Client: What chemical problem does this site on arsenate reductase pose for a binder?

Consultant: It offers few large side chains to grip. The surface is mostly helical and rich in alanine, with some valine, leucine and isoleucine, and the neighboring loops carry aspartates and a histidine. A binder must fit these small nonpolar groups while accommodating the polar ones around them.

Client: Here is the target: MSDVTIYHNPRCSKSRETLELLRSRGVEPTVVEYLKTPPGAAELSAILAKLGKAPRDITRAKEAAEAGIAKDLDGVALITALSAHPAAIERPIVVKGDRARVGRPPESVLDLL

And here is the starting design, a minibinder of 63 residues: QSAAARRRERRRLVREAVELLRELGELESTRRQFRRVARNPGSSRKMILLARAVVRQIERRLQ

Structure prediction before any mutation:
């Protein structure tokens, strides 16, 4: 059972590159397609703590604007809005244990290994 | 996605948000932010419904 999870969008090149990179290192992560199975607010909050980031730091500005998510939203309000509009979440996110990385560039996730 | 499925998802999100607020102590800040969302003509319908539901639950807990 893998202790690595990737929040993956197969239509995103960085997400595909990151998954391939993990596999090339012998890691078979649990793949969560977050657009189909959106993380809930509690799950997203835990991911942010592991990233050491605020929710605005993982917000895709264009997609958030398209979803009507105000630019001045923050904290739990923004986390809740992102969970309701998962297209606005930056991707991919790779989680291992109590640490996480955004795969931008994809090589950033190697720090978790 | 059906209207019933959207309502169930919204109720779940509201429950999770309120539980997270209890842990983090951001009740008043979140109430204020979502009141702004609900009153902003630029907000999407989905955001307005979510915001109203969260505000309602916060207000029940403050009684």
């Amino acid at each position: 059972m893998s202790d690595v999870t990737i929040y993956h969008n197969p239509r995103c090149s960085k997400s595909r590159e990151t998954l391939e990179l993990l596999r090339s290192r012998g890691v078979e992560p649990t793949v969560v397609e977050y657009l189909k199975t959106p993380p809930g607010a509690a799950e997203l909050s835990a991911i942010l703590a592991k990233l050491g980031k605020a929710p605005r730091d993982i917000t895709r500005a264009k997609e958030a604007a398209e979803a009507g998510i105000a630019k001045d939203l923050d904290g739990v309000a923004l986390i809740t809005a992102l969970s309701a509009h998962p297209a606005a979440i930056e991707r991919p996110i790779v989680v291992k244990g109590d640490r996480a990385r955004v795969g931008r560039p994809p090589e950033s996730v190697l720090d978790l290994l | 996605q059906s209207a019933a499925a959207r309502r169930r998802e919204r109720r779940r999100l509201v429950r999770e948000a309120v539980e997270l607020l209890r842990e983090l102590g951001e009740l008043e800040s979140t109430r204020r932010q979502f009141r702004r969302v609900a009153r902003n003509p630029g907000s999407s319908r989905k955001m307005i419904l979510l915001a109203r539901a969260v505000v309602r639950q916060i207000e029940r807990r403050l009684q």

Consultant: Its three helices meet the target mainly along the stretch from Asp72 to His85, with further contacts at the target's Ala41, Ser45 and Ala67. All structures and effects on binding discussed here come from a prediction model, not from experiments.

Client: Take R61E, near the end of the binder's third helix. Arg61 has no persistent contact with the target.

Consultant: That change is predicted to be advantageous, and the variant becomes the current lead. Glu61 makes no lasting contact either, so the contacts do not explain the gain. Reducing the positive charge of this arginine-rich binder may help, but that is conjecture.

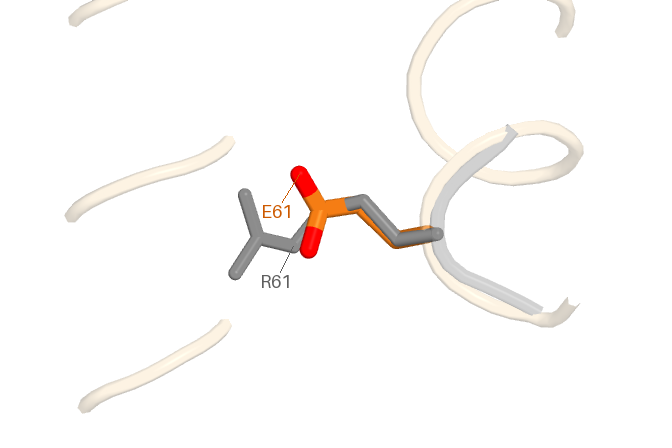
R61E, with no target residue near enough to draw; in the close-ups, the old side chain is gray, the new one orange and target residues blue. Here and below, any dashes link polar atoms that lie close in one sampled model; the description keeps to bonds found in a majority of the models.

Client: What about A51G? Ala51, in the same helix, also makes no regular contact with the target.

Consultant: It is predicted to be tolerated, with essentially no difference, so the current lead keeps Ala51. Gly51 stays out of the interface too. Glycine usually costs some helix stability, but no penalty is apparent here.

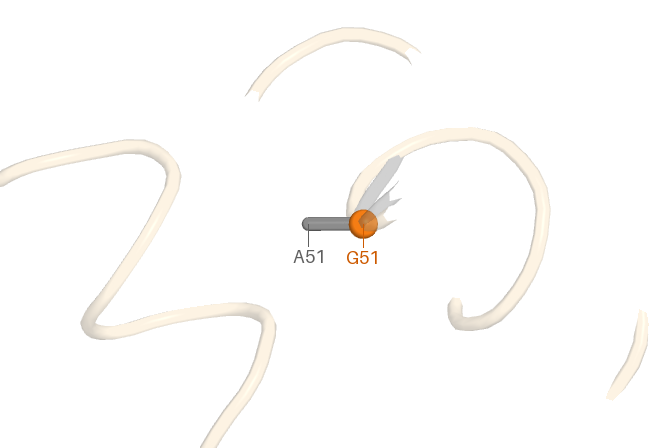
A51G, with no target residue close enough to show.

Client: In the binder's second helix, Arg36 forms a salt bridge with the target's Asp72. How does R36Y fare?

Consultant: It comes out behind in the prediction. Tyr36 only grazes Asp72, and the binder's Gln33 loses its hydrogen bond to the backbone of the target's Asp74. A neutral ring cannot replace the charge pairing, which probably also steadies the neighboring contacts.

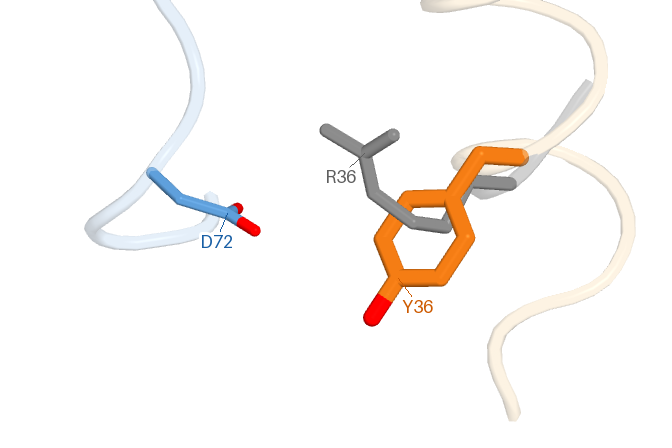
R36Y beside the target's Asp72.

Client: And Q33A? The binder's Gln33 rests against the target's Leu73 and Ala77, and hydrogen-bonds to both the side chain and the backbone of Asp74.

Consultant: That is computed to be highly unfavorable. The model cannot place the variant on the target with confidence, so there are no new contacts to describe. Alanine lacks both the reach and the amide of glutamine, and presumably gives up the packing and hydrogen bonding together.

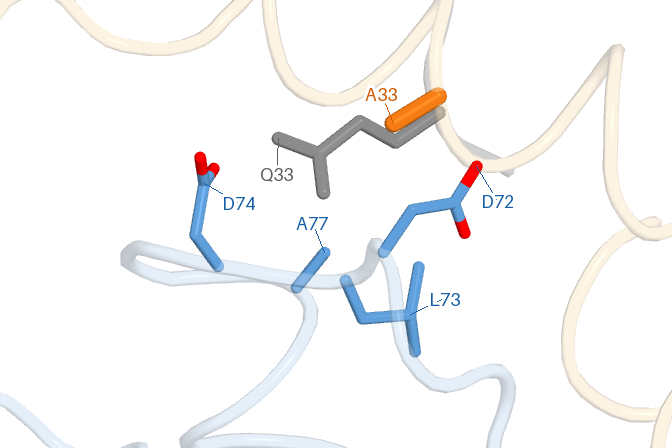
Q33A laid onto the earlier design's pose, with the target's Asp72, Leu73, Asp74 and Ala77.

Client: Earlier in that helix, Glu26 hydrogen-bonds to the backbone of the target's Val76. What does E26I do?

Consultant: It is predicted to be severely damaging. Ile26 hardly reaches Val76. Binder Leu20 also loses target Ser45, binder Thr30 loses target Ala77, and binder Gln33 loses its bond to the Asp74 backbone. Val76 sits at the start of a target helix, where exposed backbone NH groups suit a carboxylate. Isoleucine cannot accept that hydrogen bond, which likely loosens the wider interface.

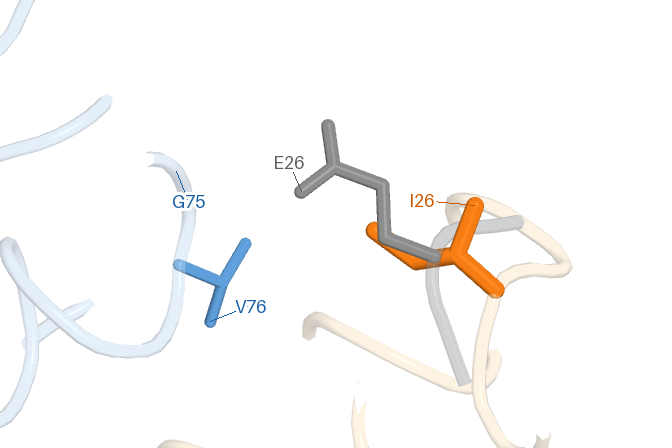
E26I with the target's Gly75 and Val76.

Client: Ser44, in the loop before the binder's third helix, hydrogen-bonds to the backbone of the target's Ala67. How does S44W compare?

Consultant: It is far inferior by the score, and no reliable binding arrangement emerges. Tryptophan removes the hydroxyl and puts a large ring system where a small residue approaches the target's backbone. Either could be responsible.

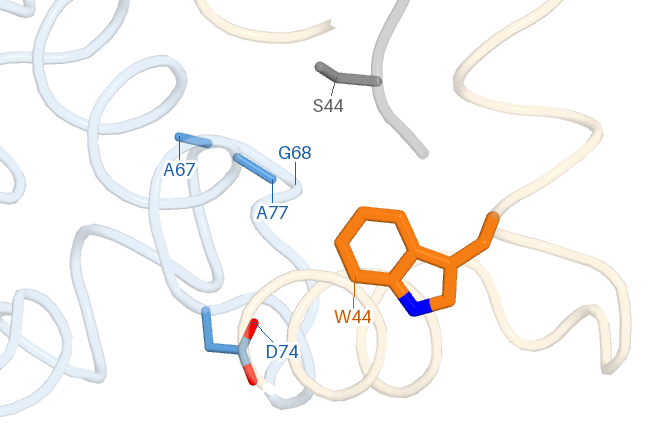
S44W superimposed on the earlier design's pose, with the target's Ala67, Gly68, Asp74 and Ala77.

Client: What if that serine becomes isoleucine, S44I?

Consultant: This too falls far behind in the prediction, again without a dependable placement. Both replacements are larger and less polar than serine, so the loop seems to prefer a small polar residue. These variants cannot separate size from hydrogen bonding.

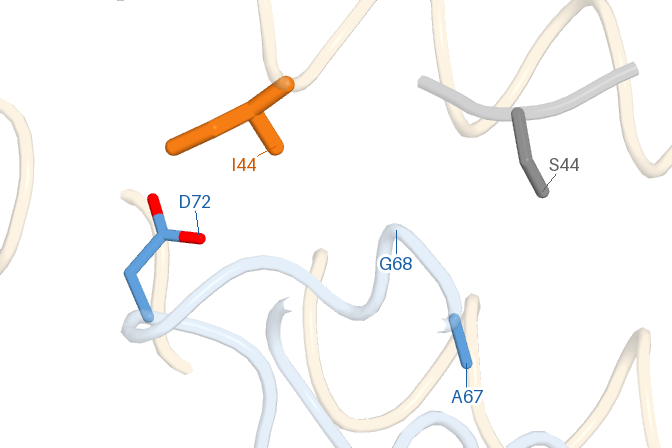
S44I near the target's Ala67, Gly68 and Asp72.

Client: Phe34, in the binder's second helix, lies against the target's Ala77 and Thr80. What happens with F34A?

Consultant: The change is computed to be strongly unfavorable, and the position of the binder becomes uncertain. A broad ring can cover small target side chains in a way that a methyl group cannot. Removing it probably leaves a gap, and might also weaken the packing between the binder's own helices.

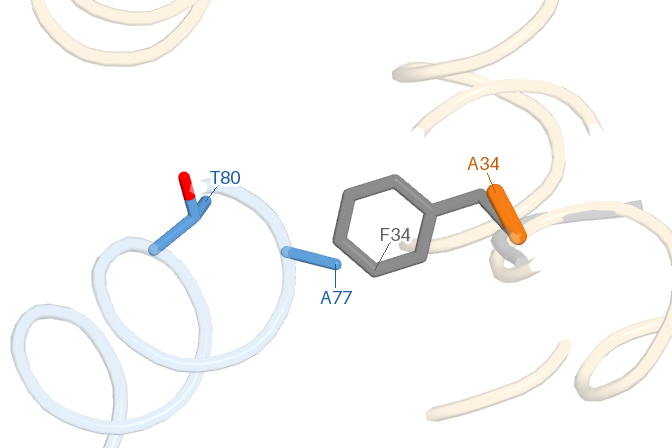
F34A placed on the earlier design's pose, with the target's Ala77 and Thr80.

Client: Consider K46E in the third helix. The binder's Lys46 touches the target's Ala84 and His85 and hydrogen-bonds to the Ala84 backbone.

Consultant: The variant comes out well behind in the prediction. Glu46 just brushes His85, and the binder's Met47 loses its contact with that histidine. Ala84 ends a target helix, where exposed carbonyls welcome a positive hydrogen-bond donor. Glutamate cannot donate that bond and is probably repelled there.

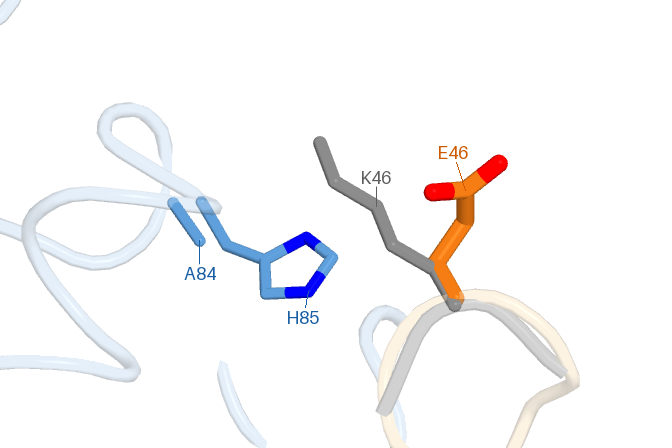
K46E with the target's Ala84 and His85.

Client: Back to the binder's Gln33, with its packing on target Leu73 and Ala77 and its bonds to Asp74. What about Q33Y?

Consultant: It is predicted to be very damaging, and the model finds no trustworthy pose. Tyrosine has length and a polar tip, but its rigid ring probably cannot reproduce the geometry of the amide. Since alanine also fares poorly, simply shrinking or enlarging this residue does not appear to suit the site.

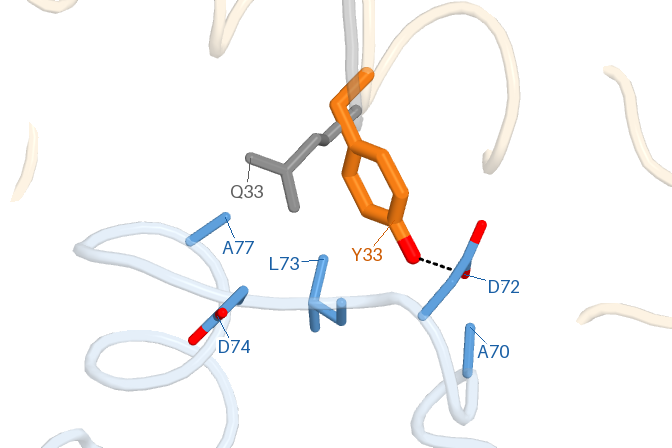
Q33Y among the target's Ala70, Asp72, Leu73, Asp74 and Ala77.

Client: Met47, in the binder's third helix, nestles against the target's Ala81 and His85. How does M47R do?

Consultant: By the score it is much inferior, with no convincing placement on the target. Arginine is long and flexible like methionine, but it brings a charged group to a largely nonpolar spot. Burying that charge would probably be costly.

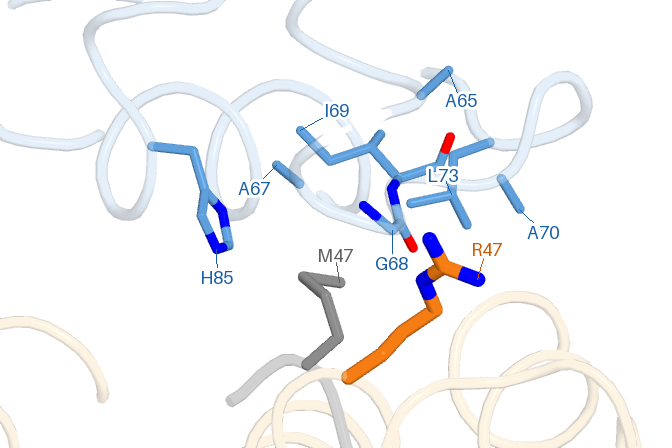
M47R laid onto the earlier design's pose, with target residues including Ala67, Ile69, Leu73 and His85.

Client: And M47V, replacing the same methionine?

Consultant: That is also computed to be highly unfavorable, and the pose is again uncertain. Valine is nonpolar, but short, branched near the backbone and less suited to a helix. Together, the variants suggest that this position needs both reach and nonpolar character.

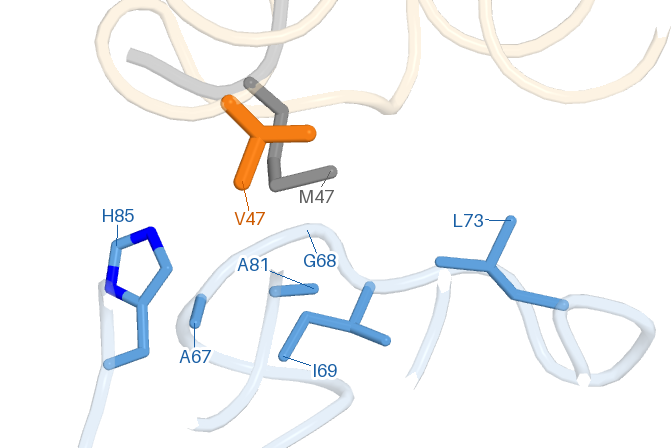
M47V with target residues including Ile69, Leu73, Ala81 and His85.

Client: Q33E keeps the shape of the binder's glutamine that bonds to target Asp74, but changes its charge. What is the outcome?

Consultant: It comes out behind in the prediction, though by less than the alanine and tyrosine variants. Glu33 only skims the target's Asp72, Leu73, Asp74 and Ala77, and binder Thr30 loses Ala77. The similar shape may preserve the pose, while the carboxylate lacks the amide's donor and faces nearby aspartates. All three replacements point to a need for glutamine's shape and its neutral amide.

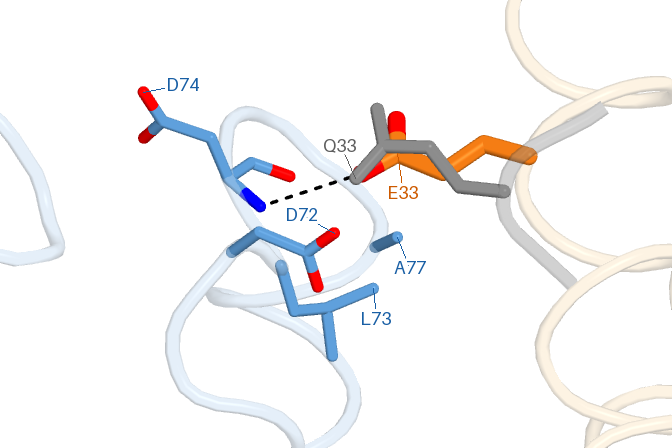
Q33E with the target's Asp72, Leu73, Asp74 and Ala77.

Client: Leu50, in the binder's third helix, contacts the target's Thr80. What does L50F bring?

Consultant: It is predicted to be tolerated, roughly level with the current lead, and is not carried forward. Phe50 touches both Thr80 and Ala84 on the target, and contacts shift along the binder's first helix. Its Glu9 meets target Pro38, its Arg12 bonds to the Pro38 backbone, and its Leu24 reaches target Val76. Meanwhile, binder Leu13 loses target Ala84, binder Glu16 loses its bond to the target's Ala41 backbone, and binder Leu20 loses target Ser45. The gains and losses seem to cancel.

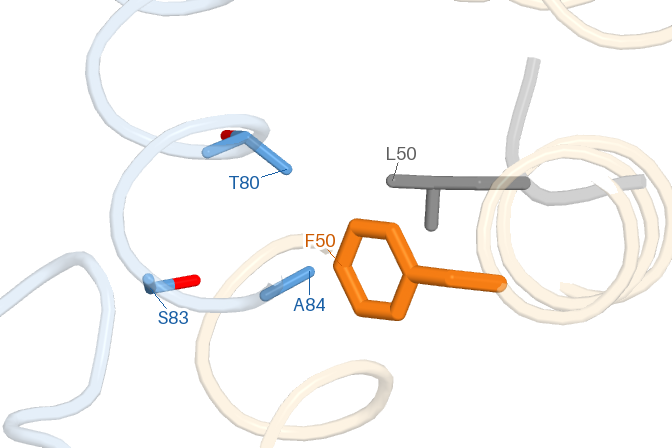
L50F with the target's Thr80, Ser83 and Ala84.

Client: What about E19R? Glu19, in the binder's first helix, has no sustained contact with the target.

Consultant: The variant is inferior by the score. Arg19 forms no stable contact either, but its neighbor Leu20 loses the target's Ala41. Added positive charge may disturb the binder's helix, which would fit the result at position 61, although the contacts do not establish a cause.

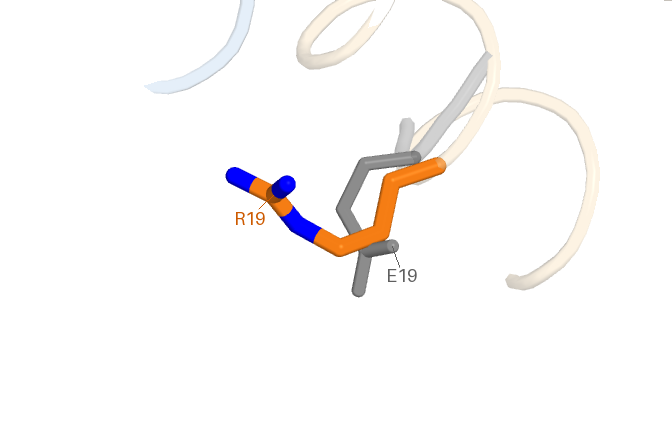
E19R, with no target residue within drawing range.

Client: Thr30, in the binder's second helix, sits against the target's Ala77. How does T30M fare?

Consultant: It is computed to be unfavorable. Met30 touches the target's Val76 as well as Ala77, but binder Gln33 loses its bond to the Asp74 backbone, and binder Arg36 loses its salt bridge with Asp72. The longer side chain probably nudges the helix, gaining packing at the expense of more valuable polar contacts.

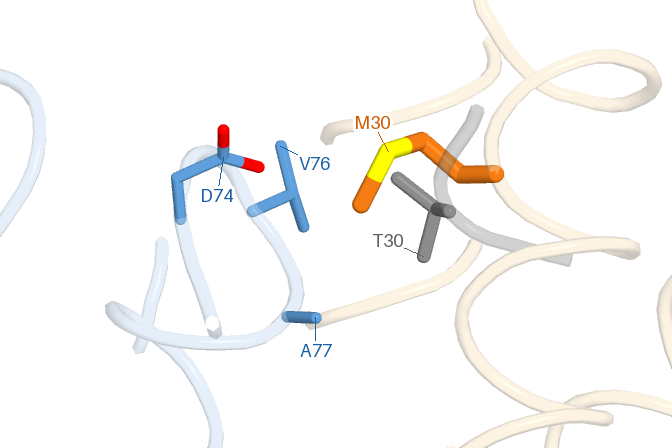
T30M with the target's Asp74, Val76 and Ala77.

Client: In the binder's first helix, Leu21 leans on the target's Val76. What about L21A?

Consultant: It comes out ahead in the prediction and becomes the current lead, retaining R61E. Ala21 still touches Val76. Binder Glu26 now packs against that valine too, and binder Val37 reaches target Leu73, while binder Thr30 loses its firm contact with Ala77. The smaller side chain may let the binder settle more comfortably around Val76.

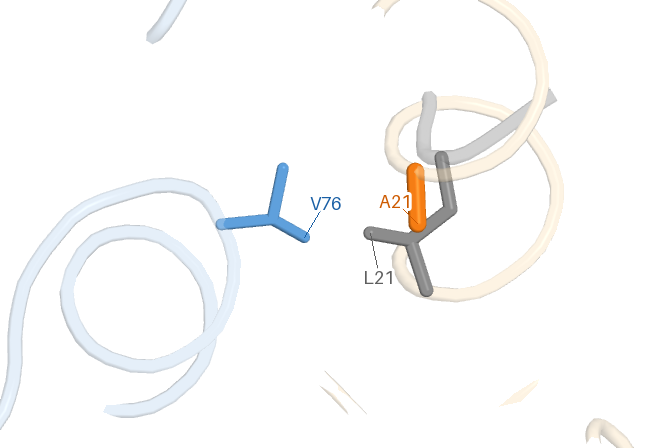
L21A beside the target's Val76.

Client: In this lead, the binder's Thr30 only lightly touches target Val76 and Ala77. What does T30R do?

Consultant: It is predicted to be heavily damaging, so Thr30 stays. Arg30 lies against Val76, but binder Glu26 loses both its packing and its backbone hydrogen bond there, and the salt bridge from binder Arg36 to target Asp72 disappears. As with methionine, a long side chain seems to displace its neighbors' contacts. Arginine may additionally draw Glu26 away from the target.

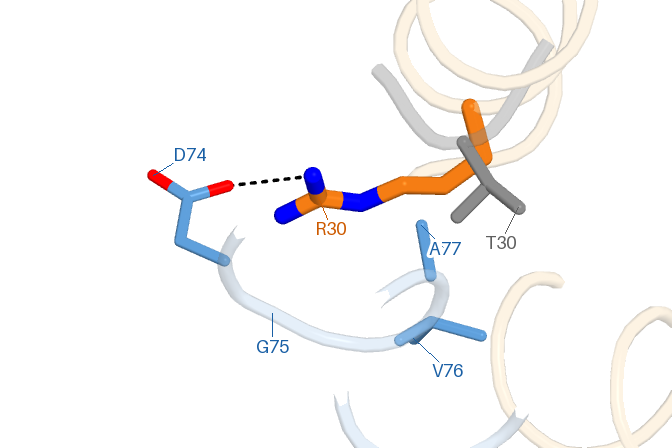
T30R with the target's Asp74, Gly75, Val76 and Ala77.

Client: Which design is best overall?

Consultant: The one carrying L21A/R61E, which is far superior to the start by the score and has a confidently predicted interface. Its sequence is: QSAAARRRERRRLVREAVELARELGELESTRRQFRRVARNPGSSRKMILLARAVVRQIERELQ

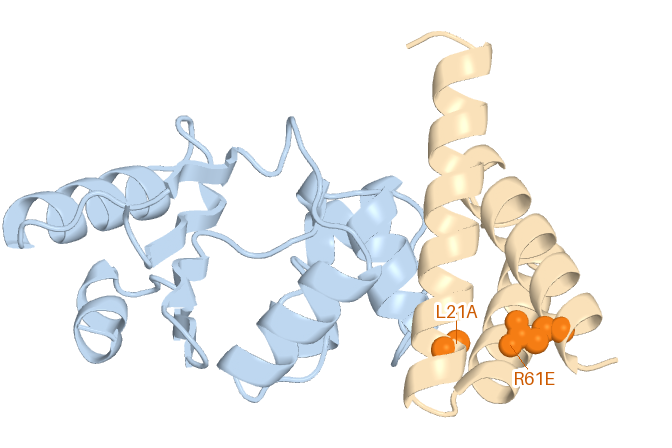
The final complex, with the target pale blue, the binder pale orange and the side chains changed by L21A/R61E as orange spheres.

Client: So what does this target want from a binder?

Consultant: The predictions favor well-matched polar groups around a nonpolar center. Binder Glu26 supplies an acceptor for the target's Val76 backbone, Gln33 an amide for target Asp74, Arg36 a positive charge for target Asp72, and Lys46 a donor for the target's Ala84 backbone. For packing, they favor a large ring at binder position 34, over target Ala77 and Thr80, and a long nonpolar side chain at 47, against target Ala81 and His85.

The binder's Leu13, Glu16, Ala17, Leu20 and Val37 complete the modelled interface, though no variant changes them. Small residues are preferred at binder positions 21 and 30. Serine is also preferred at 44, although its hydrogen bond is not among the final design's steady contacts. Position 50 accepts leucine or phenylalanine, and glutamate is favored over arginine at 19 and 61, away from the target.

On the binder, the predictions argue against negative charge at 33 or 46, bulk at 30 or 44, a short side chain at 34 or 47, and arginine at 47. They also disfavor extra packing that costs the hydrogen bonds and salt bridge along the target's Asp72 to Val76.